Biochemist: What surface does this antibody Fv cover on our target, a bacterial ATP synthase F1 delta/epsilon subunit N-terminal domain-containing protein?

Structural biologist: A patch of strands and neighbouring loops, mixing hydrophobic and charged side chains. All structures and binding outcomes here are computer predictions, not measurements.

Biochemist: The target sequence is: MKKFKFELVGIEKNYLEEEIEALICETDLGEISILANHHPLITVVKKGEIKIKKNGEIQKILLPFDSILEVKENKARILTMFPI

The starting design is: VH: DVQLQESGPSLVKPSQTLSLTCSVTGDSIIIIISSWIRKFPGNRLEYMGYVILKGNTNYNPSLKSRISITRDTSKNQYYLDLNSVTTEDTATYYCANGPYVYWGQGTLVTVSA VL: DIVLTQSPATLSVTPGNSVSLSCRASQSVDDNLHWYQQKSHESPRLLIKYASTRASGIPSRFRGRGRGTRFRLSINSVETEDFGMYFCQQVSTPSTTFGGGTKLEIK

The predicted pose of the binder on its target:
Amino acid sequence: MKKFKFELVGIEKNYLEEEIEALICETDLGEISILANHHPLITVVKKGEIKIKKNGEIQKILLPFDSILEVKENKARILTMFPI
Amino acid sequence: DVQLQESGPSLVKPSQTLSLTCSVTGDSIIIIISSWIRKFPGNRLEYMGYVILKGNTNYNPSLKSRISITRDTSKNQYYLDLNSVTTEDTATYYCANGPYVYWGQGTLVTVSA
Amino acid sequence: DIVLTQSPATLSVTPGNSVSLSCRASQSVDDNLHWYQQKSHESPRLLIKYASTRASGIPSRFRGRGRGTRFRLSINSVETEDFGMYFCQQVSTPSTTFGGGTKLEIK
Repeated sequence: MKKFKFELVGIEKNYLEEEIEALICETDLGEISILANHHPLITVVKKGEIKIKKNGEIQKILLPFDSILEVKENKARILTMFPI
Repeated sequence: DVQLQESGPSLVKPSQTLSLTCSVTGDSIIIIISSWIRKFPGNRLEYMGYVILKGNTNYNPSLKSRISITRDTSKNQYYLDLNSVTTEDTATYYCANGPYVYWGQGTLVTVSA
Repeated sequence: DIVLTQSPATLSVTPGNSVSLSCRASQSVDDNLHWYQQKSHESPRLLIKYASTRASGIPSRFRGRGRGTRFRLSINSVETEDFGMYFCQQVSTPSTTFGGGTKLEIK
């Protein structure tokens, strides 16, 4: 399965950095799936549950706030603003 | 299906440290914010604090001098230590995630001599 | 700190009637407000997340609405299992806060 880099980024720190196979999240226009070599994209991801597929298995991540997804150069970053 | 469960002593003497463990089981989940909440007799709920995935903490200012929240991601556990307890710390203690979608069942901790 | 004021403190209702519970925030929390039910000797049960989204398994008779500083929880056709305490919680700040609760009791 082709992989890409996934990052979950806060205001001051990266919270998670993983090599993953898929990112599934909810946008204002519905659910989207990001796979390796996805075309460039910037969108809002709704707070709540998102999923990553890693080594064939699904893991859930709970986003506490609406966040920004940026996809480019075989990397997906979710930028979230935790109140710290 | 994700489950949180509190464990620890149900009775603590005044001036001692209350220590609780929250265990996370069930479906694989990455919890970014791991929180402790308590409910006093009389139904008042109080936020105590949280720890985030990378170890940073936020504590209720009323508890800041005596609270410590830590985590062990390899065990899917996080912990509460509350120092120098008094009878006013008698409460039901809950672990919960932020954004508070999953809660433990709660554990009653009584502080008495 | 963001103060949440719930009203009324106690609401007496005959089963089958509908009720509305109020939660007012001292400053805007956008839609970052949850509603819970808590019965004696139970953990809080999440009813409504983010002001208006029902949590999984929650009956459709529970509805939340509001944004900013004013929020309501409606219960259509109250059933006997609905009696108990109801709390609102703001999750807009790191020091989350709770309302004082509304007790829903049989008339």

HC and LC mark the binder's heavy and light chains, each numbered sequentially; unmarked residues are the target's. How does HC S28H fare?

Structural biologist: It underperforms the starting design in silico. In CDR-H1, HC Ser28 hydrogen-bonds to Gln59 and pairs its backbone with Lys60. Histidine keeps the pairing but loses the Gln59 bond, and contacts with Tyr15 and Phe82 disappear elsewhere.

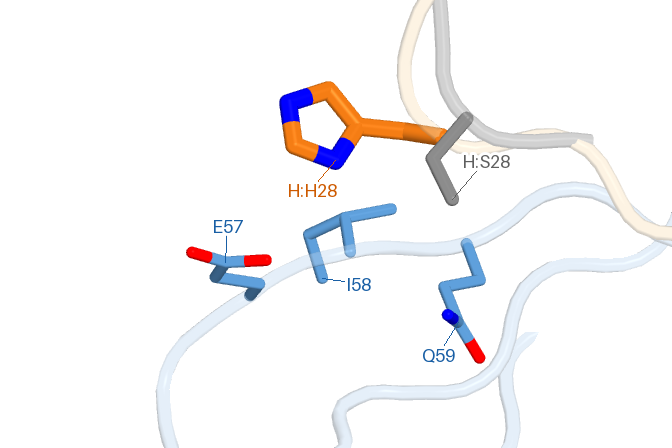
HC S28H near Gln59, with the old side chain gray, the new one orange and target residues blue. Each close-up shows one of several predicted models, with close polar atoms joined by dashes; some don't hold up in repeat predictions, and the text doesn't count them.

Biochemist: What about HC S28M with HC N56E?

Structural biologist: This pair also underperforms in silico. Methionine gives up the bond and packing with Gln59. In CDR-H2, glutamate merely rests against Lys13, where HC Asn56 makes a hydrogen bond. Either loss could matter.

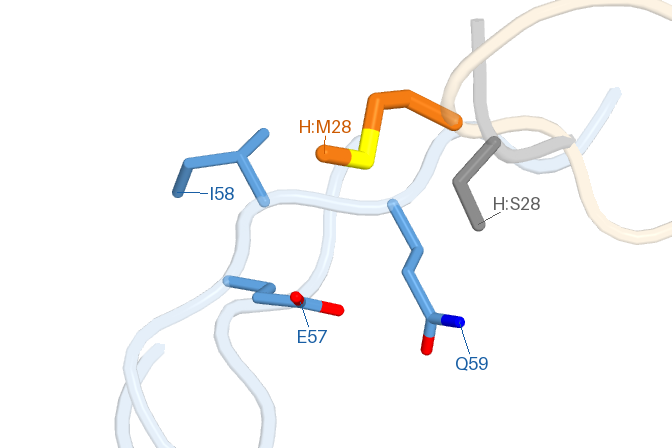
HC S28M beside Glu57, Ile58 and Gln59.

Biochemist: And HC I52L?

Structural biologist: It outperforms the start in silico and becomes the current lead. The CDR-H2 isoleucine lies against Tyr15, whereas leucine meets Glu12 and Phe82. The backbones of HC Leu53 and HC Lys54 gain hydrogen bonds to Glu12, so moving the side-chain branch outward may let the loop settle.

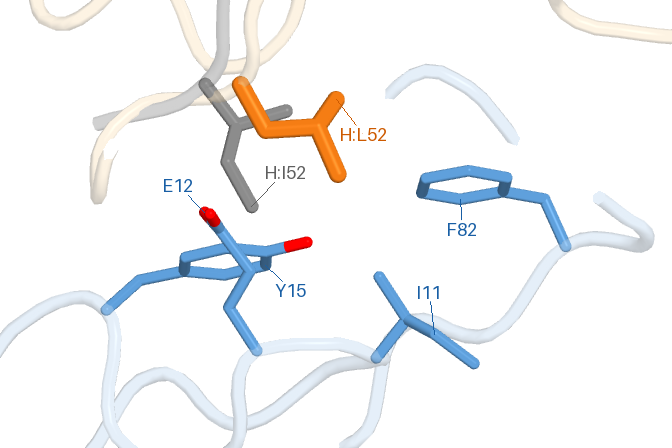
HC I52L among Ile11, Glu12, Tyr15 and Phe82.

Biochemist: Suppose we combine HC S28N and HC L52N?

Structural biologist: In silico, that underperforms the current lead. HC Asn28 preserves the Gln59 bond, but HC Asn52 only grazes Tyr15, leaving Glu12 and Phe82. The backbone bonds from HC residues 53–55 to Glu12 vanish, a plausible cause, though neither mutation is isolated.

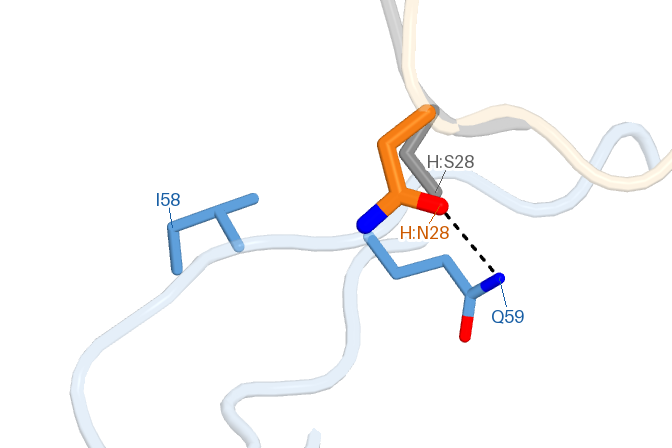
HC S28N next to Ile58 and Gln59.

Biochemist: How about HC N56G with HC G98P?

Structural biologist: Together they outperform the current lead in silico, and both carry forward. Glycine sheds the asparagine's side-chain contacts with Glu12 but retains the backbone bond. In CDR-H3, HC Gly98 hardly reaches Lus62's surface, while proline sits against Pro64 and may stiffen the loop. CDR-H1 gains contacts with Gln59, Ile61 and Pro64, although LC Asp31 loses its Lys47 salt bridge. The credit cannot be divided.

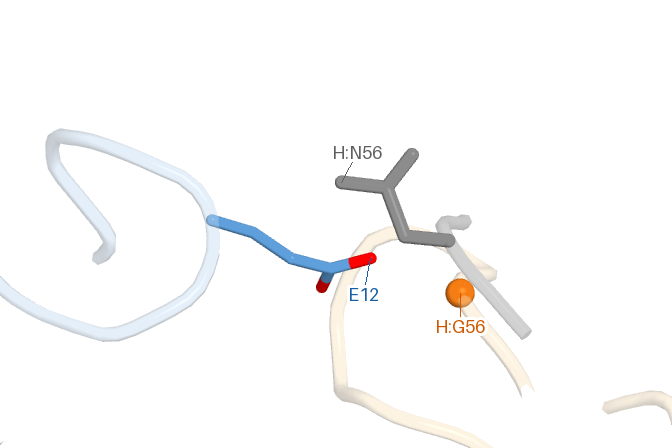
HC N56G beside Glu12.

Biochemist: What do HC I30Y and HC I32V do?

Structural biologist: The variant underperforms in silico. HC Tyr30 keeps the isoleucine's contacts with Leu16 and Ile61 but not Gln59, and a backbone bond from HC Ser28 to Gln59 goes. HC Val32 still touches Tyr15 and Pro64. The ring may fit poorly, or valine may fill too little space.

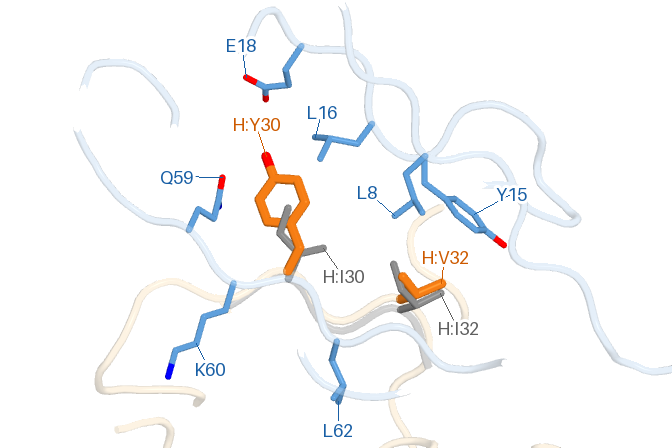
HC I30Y and HC I32V near Tyr15, Leu16, Gln59 and Leu62.

Biochemist: Does HC Y50F change anything?

Structural biologist: It ties with the current lead in silico, so it is not kept. Without the hydroxyl, this CDR-H2 ring goes from skimming Phe82 to packing against it, apparently with little benefit.

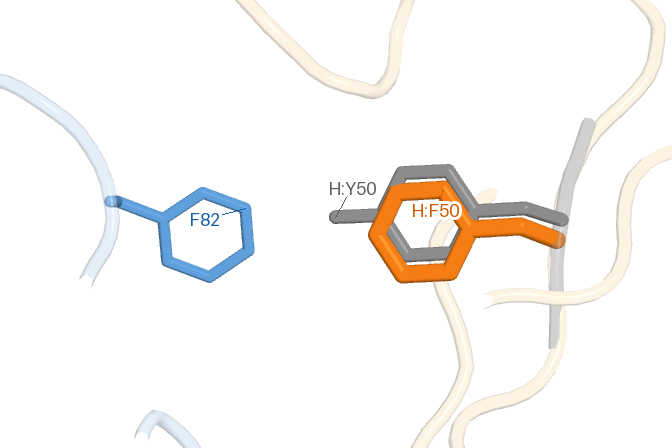
HC Y50F facing Phe82.

Biochemist: And HC P99T?

Structural biologist: That underperforms badly in silico. HC Pro99 nestles against Lys47, Gly48 and Leu62; threonine contacts Pro64 instead. The pose shifts, and HC Ile30 loses its backbone pairing with Leu62. Proline's rigid ring probably helps keep the binder aligned.

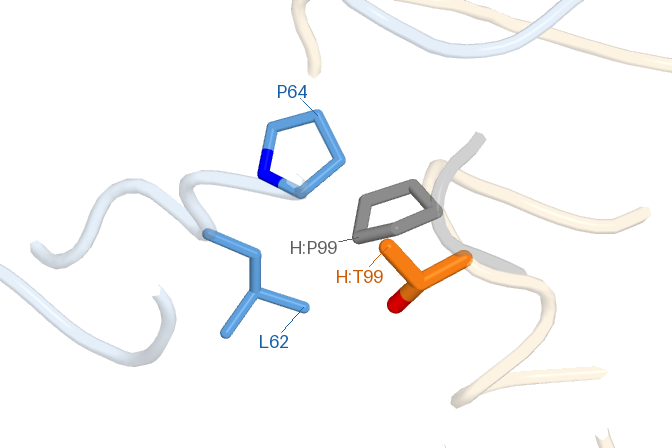
HC P99T near Leu62 and Pro64, with the old binder laid onto the new pose.

Biochemist: What happens with HC I30V plus HC Y50R?

Structural biologist: They underperform by a wide margin in silico. HC Ile30 normally covers Leu16, Gln59 and Ile61, and HC Tyr50 skims Phe82, but the variant has no reliable pose to compare. Smaller bulk or a charge near Phe82 could be responsible.

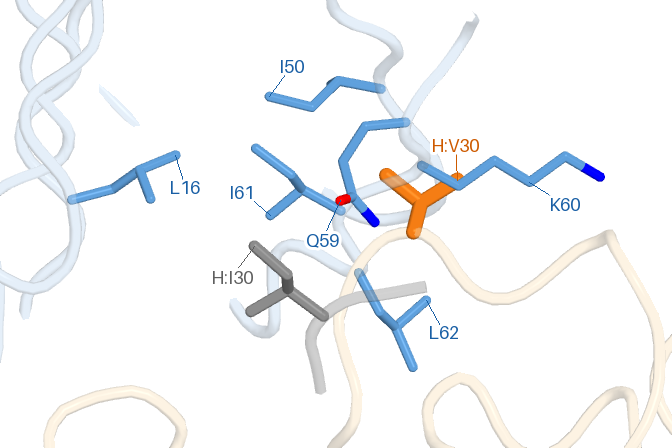
HC I30V near Leu16, Gln59 and Ile61, with the variant laid onto the earlier design's pose.

Biochemist: How does HC P99R do?

Structural biologist: In silico it underperforms severely. Arginine abandons proline's site, bonding to the Pro83 backbone and leaning on Ile84. The binder moves, breaking the salt bridge between HC Asp27 and Lys60. As with threonine, new contacts seem unable to replace proline's fit.

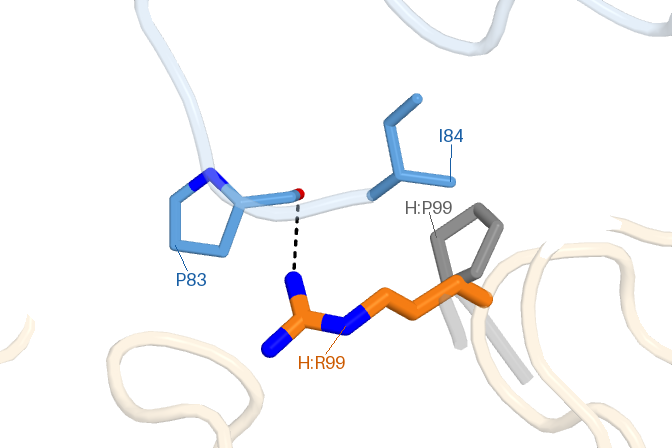
HC P99R by Pro83 and Ile84, with the old binder laid onto the new pose.

Biochemist: And HC V101F with LC S92D?

Structural biologist: They match the current lead in silico, and neither is retained. In CDR-H3, phenylalanine reaches Gly48, where valine only brushes Leu62. In CDR-L3, aspartate remains marginal near Pro83, like serine, and also grazes Phe65. Both positions look peripheral.

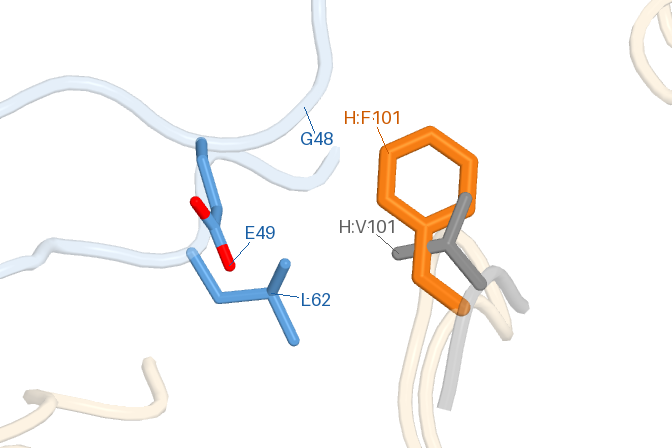
HC V101F near Gly48, Glu49 and Leu62.

Biochemist: What of HC G55Q with HC P98Q?

Structural biologist: This variant heavily underperforms in silico. The backbone bond at HC position 55 switches from Glu12 to Lys13, and HC Gln98 loses proline's close fit on Pro64. CDR-H1 drops contacts with Gln59, Ile61 and Phe65, and regaining the Lys47 salt bridge does not compensate. Either mutation could be responsible.

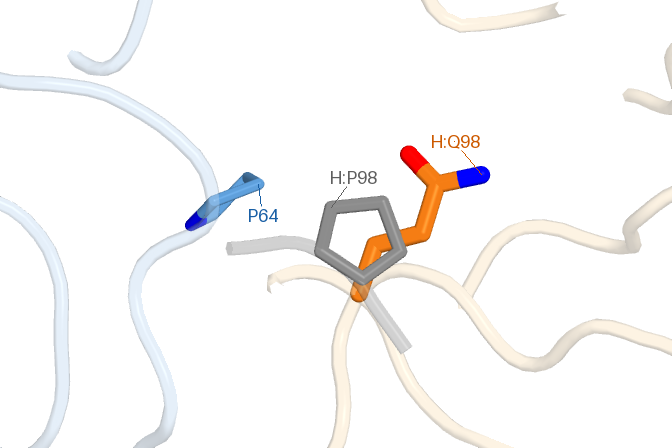
HC P98Q beside Pro64.

Biochemist: And HC L52N alone?

Structural biologist: It holds level in silico, leaving the current lead in place. Leucine now lies against Ile11 and Glu12; asparagine instead touches Ile84 and bonds to its backbone, perhaps an even trade. Leucine is therefore not essential in this background.

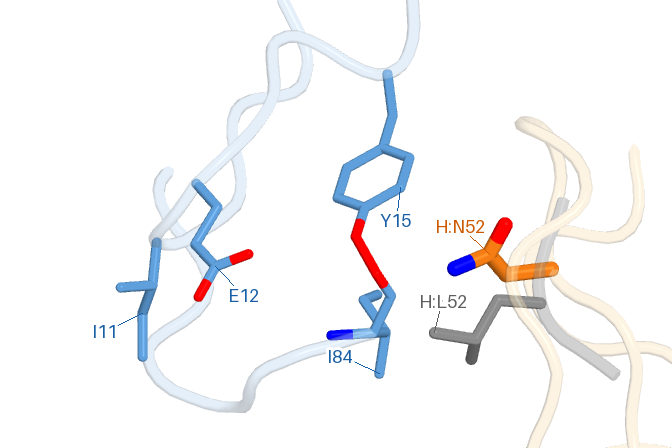
HC L52N among Ile11, Glu12, Tyr15 and Ile84.

Biochemist: How do HC G55D and LC Y50W compare?

Structural biologist: The in silico result is about even, so neither stays. HC Asp55 moves its backbone bond from Glu12 to Lys13, and in CDR-L2 tryptophan rests on Lys47 as tyrosine does. Since that same bond switch is tolerated here, losing HC Pro98 looks the likelier problem in the double-glutamine variant.

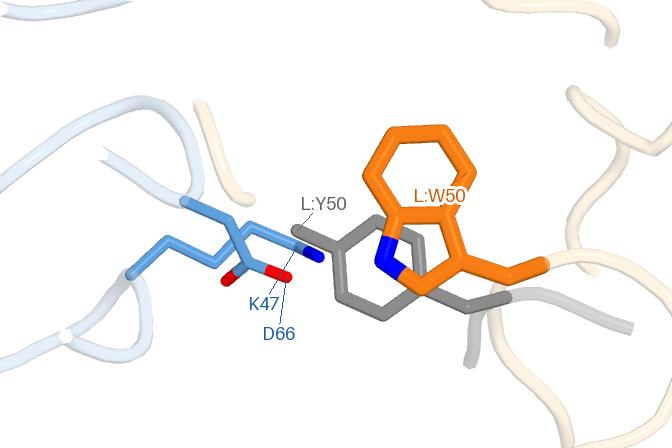
LC Y50W near Lys47 and Asp66, with the old binder laid onto the new pose.

Biochemist: What about HC L53T?

Structural biologist: It underperforms sharply in silico. HC Leu53 lies against Tyr15, whereas the shorter, polar threonine finds no stable partner. The pose changes and HC Ser28 loses its bonds to Gln59, suggesting that this hydrophobic contact steadies the wider interface.

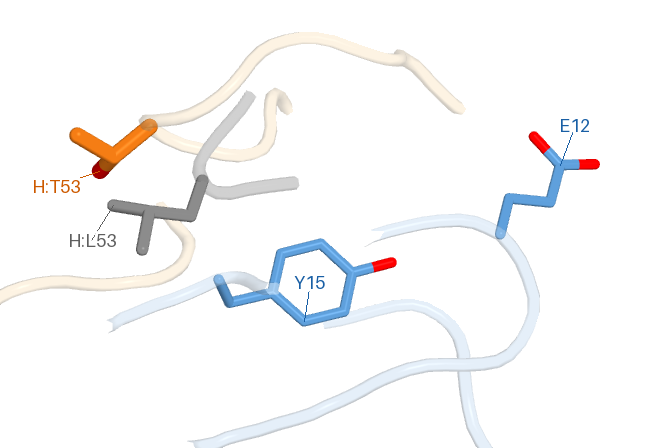
HC L53T near Glu12 and Tyr15.

Biochemist: And its neighbour, HC K54V?

Structural biologist: That is on par in silico and is not adopted. Lysine contacts Glu12 and bonds to the Asn14 backbone; valine packs against Lys13 and Tyr15 instead. Nonpolar contact apparently offsets the lost bonds.

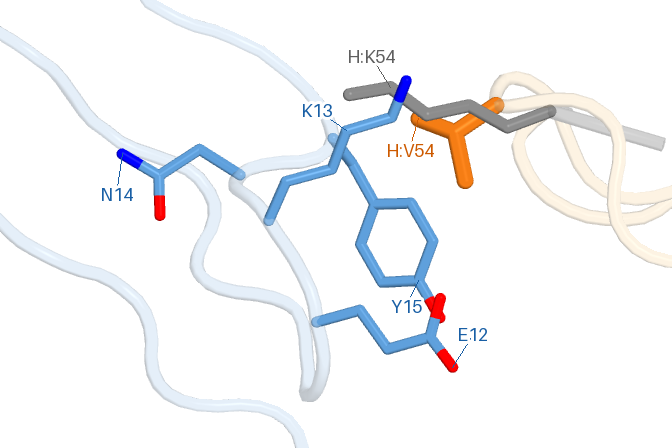
HC K54V alongside Glu12, Lys13, Asn14 and Tyr15.

Biochemist: What comes of HC Y50F with LC Y50I?

Structural biologist: The combination outperforms the current lead in silico and replaces it. HC Phe50 again closes on Phe82, while LC Ile50 takes over tyrosine's contact with Lys47. HC Y50F alone is neutral, which points to LC Y50I or their interplay. Isoleucine may suit lysine's hydrocarbon stem, but the contacts do not explain the gain.

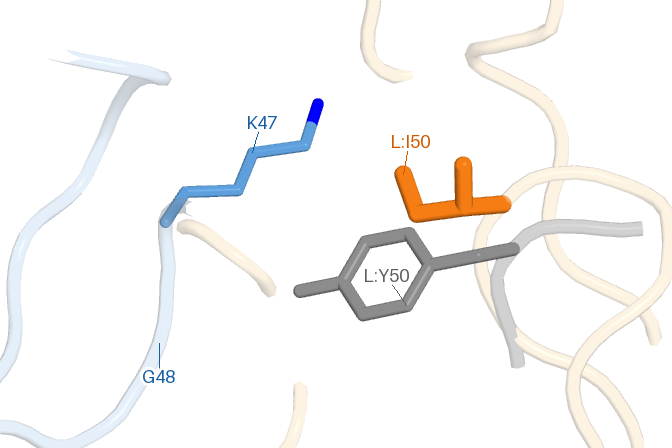
LC Y50I beside Lys47 and Gly48.

Biochemist: Which design is best overall?

Structural biologist: That one, which far outperforms the start in silico and has a confidently predicted interface. It carries HC Y50F, HC I52L, HC N56G, HC G98P and LC Y50I.

Its sequence is: VH: DVQLQESGPSLVKPSQTLSLTCSVTGDSIIIIISSWIRKFPGNRLEYMGFVLLKGGTNYNPSLKSRISITRDTSKNQYYLDLNSVTTEDTATYYCANPPYVYWGQGTLVTVSA VL: DIVLTQSPATLSVTPGNSVSLSCRASQSVDDNLHWYQQKSHESPRLLIKIASTRASGIPSRFRGRGRGTRFRLSINSVETEDFGMYFCQQVSTPSTTFGGGTKLEIK

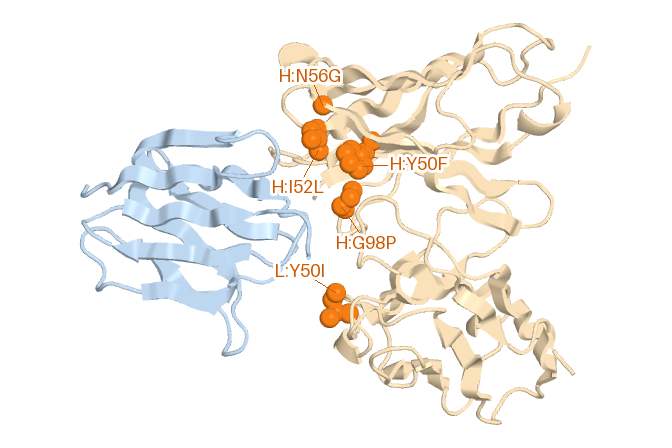
The final complex, with the target pale blue, the binder pale orange and side chains that differ from the start as orange spheres.

Biochemist: So what does this target want from a binder?

Structural biologist: The predictions favor CDR-H1 pairing its backbone with Lys60 and Leu62, supported by acidic HC Asp27, small polar HC Ser28 and aliphatic HC Ile30. They favor hydrophobic HC Leu53 on Tyr15, CDR-H2 backbone bonds to Glu12, and rigid HC Pro98 and HC Pro99 against Pro64 and Leu62, respectively. Nonpolar HC Phe50 on Phe82 and LC Ile50 on Lys47 do well together, while HC positions 52, 54 and 101 allow some variety.

They argue against replacing either proline, putting a short polar residue at HC position 53, or placing bulk at HC position 28. Changing HC Ile30 or putting arginine at HC position 50 also looks risky, although that evidence comes only from paired mutations.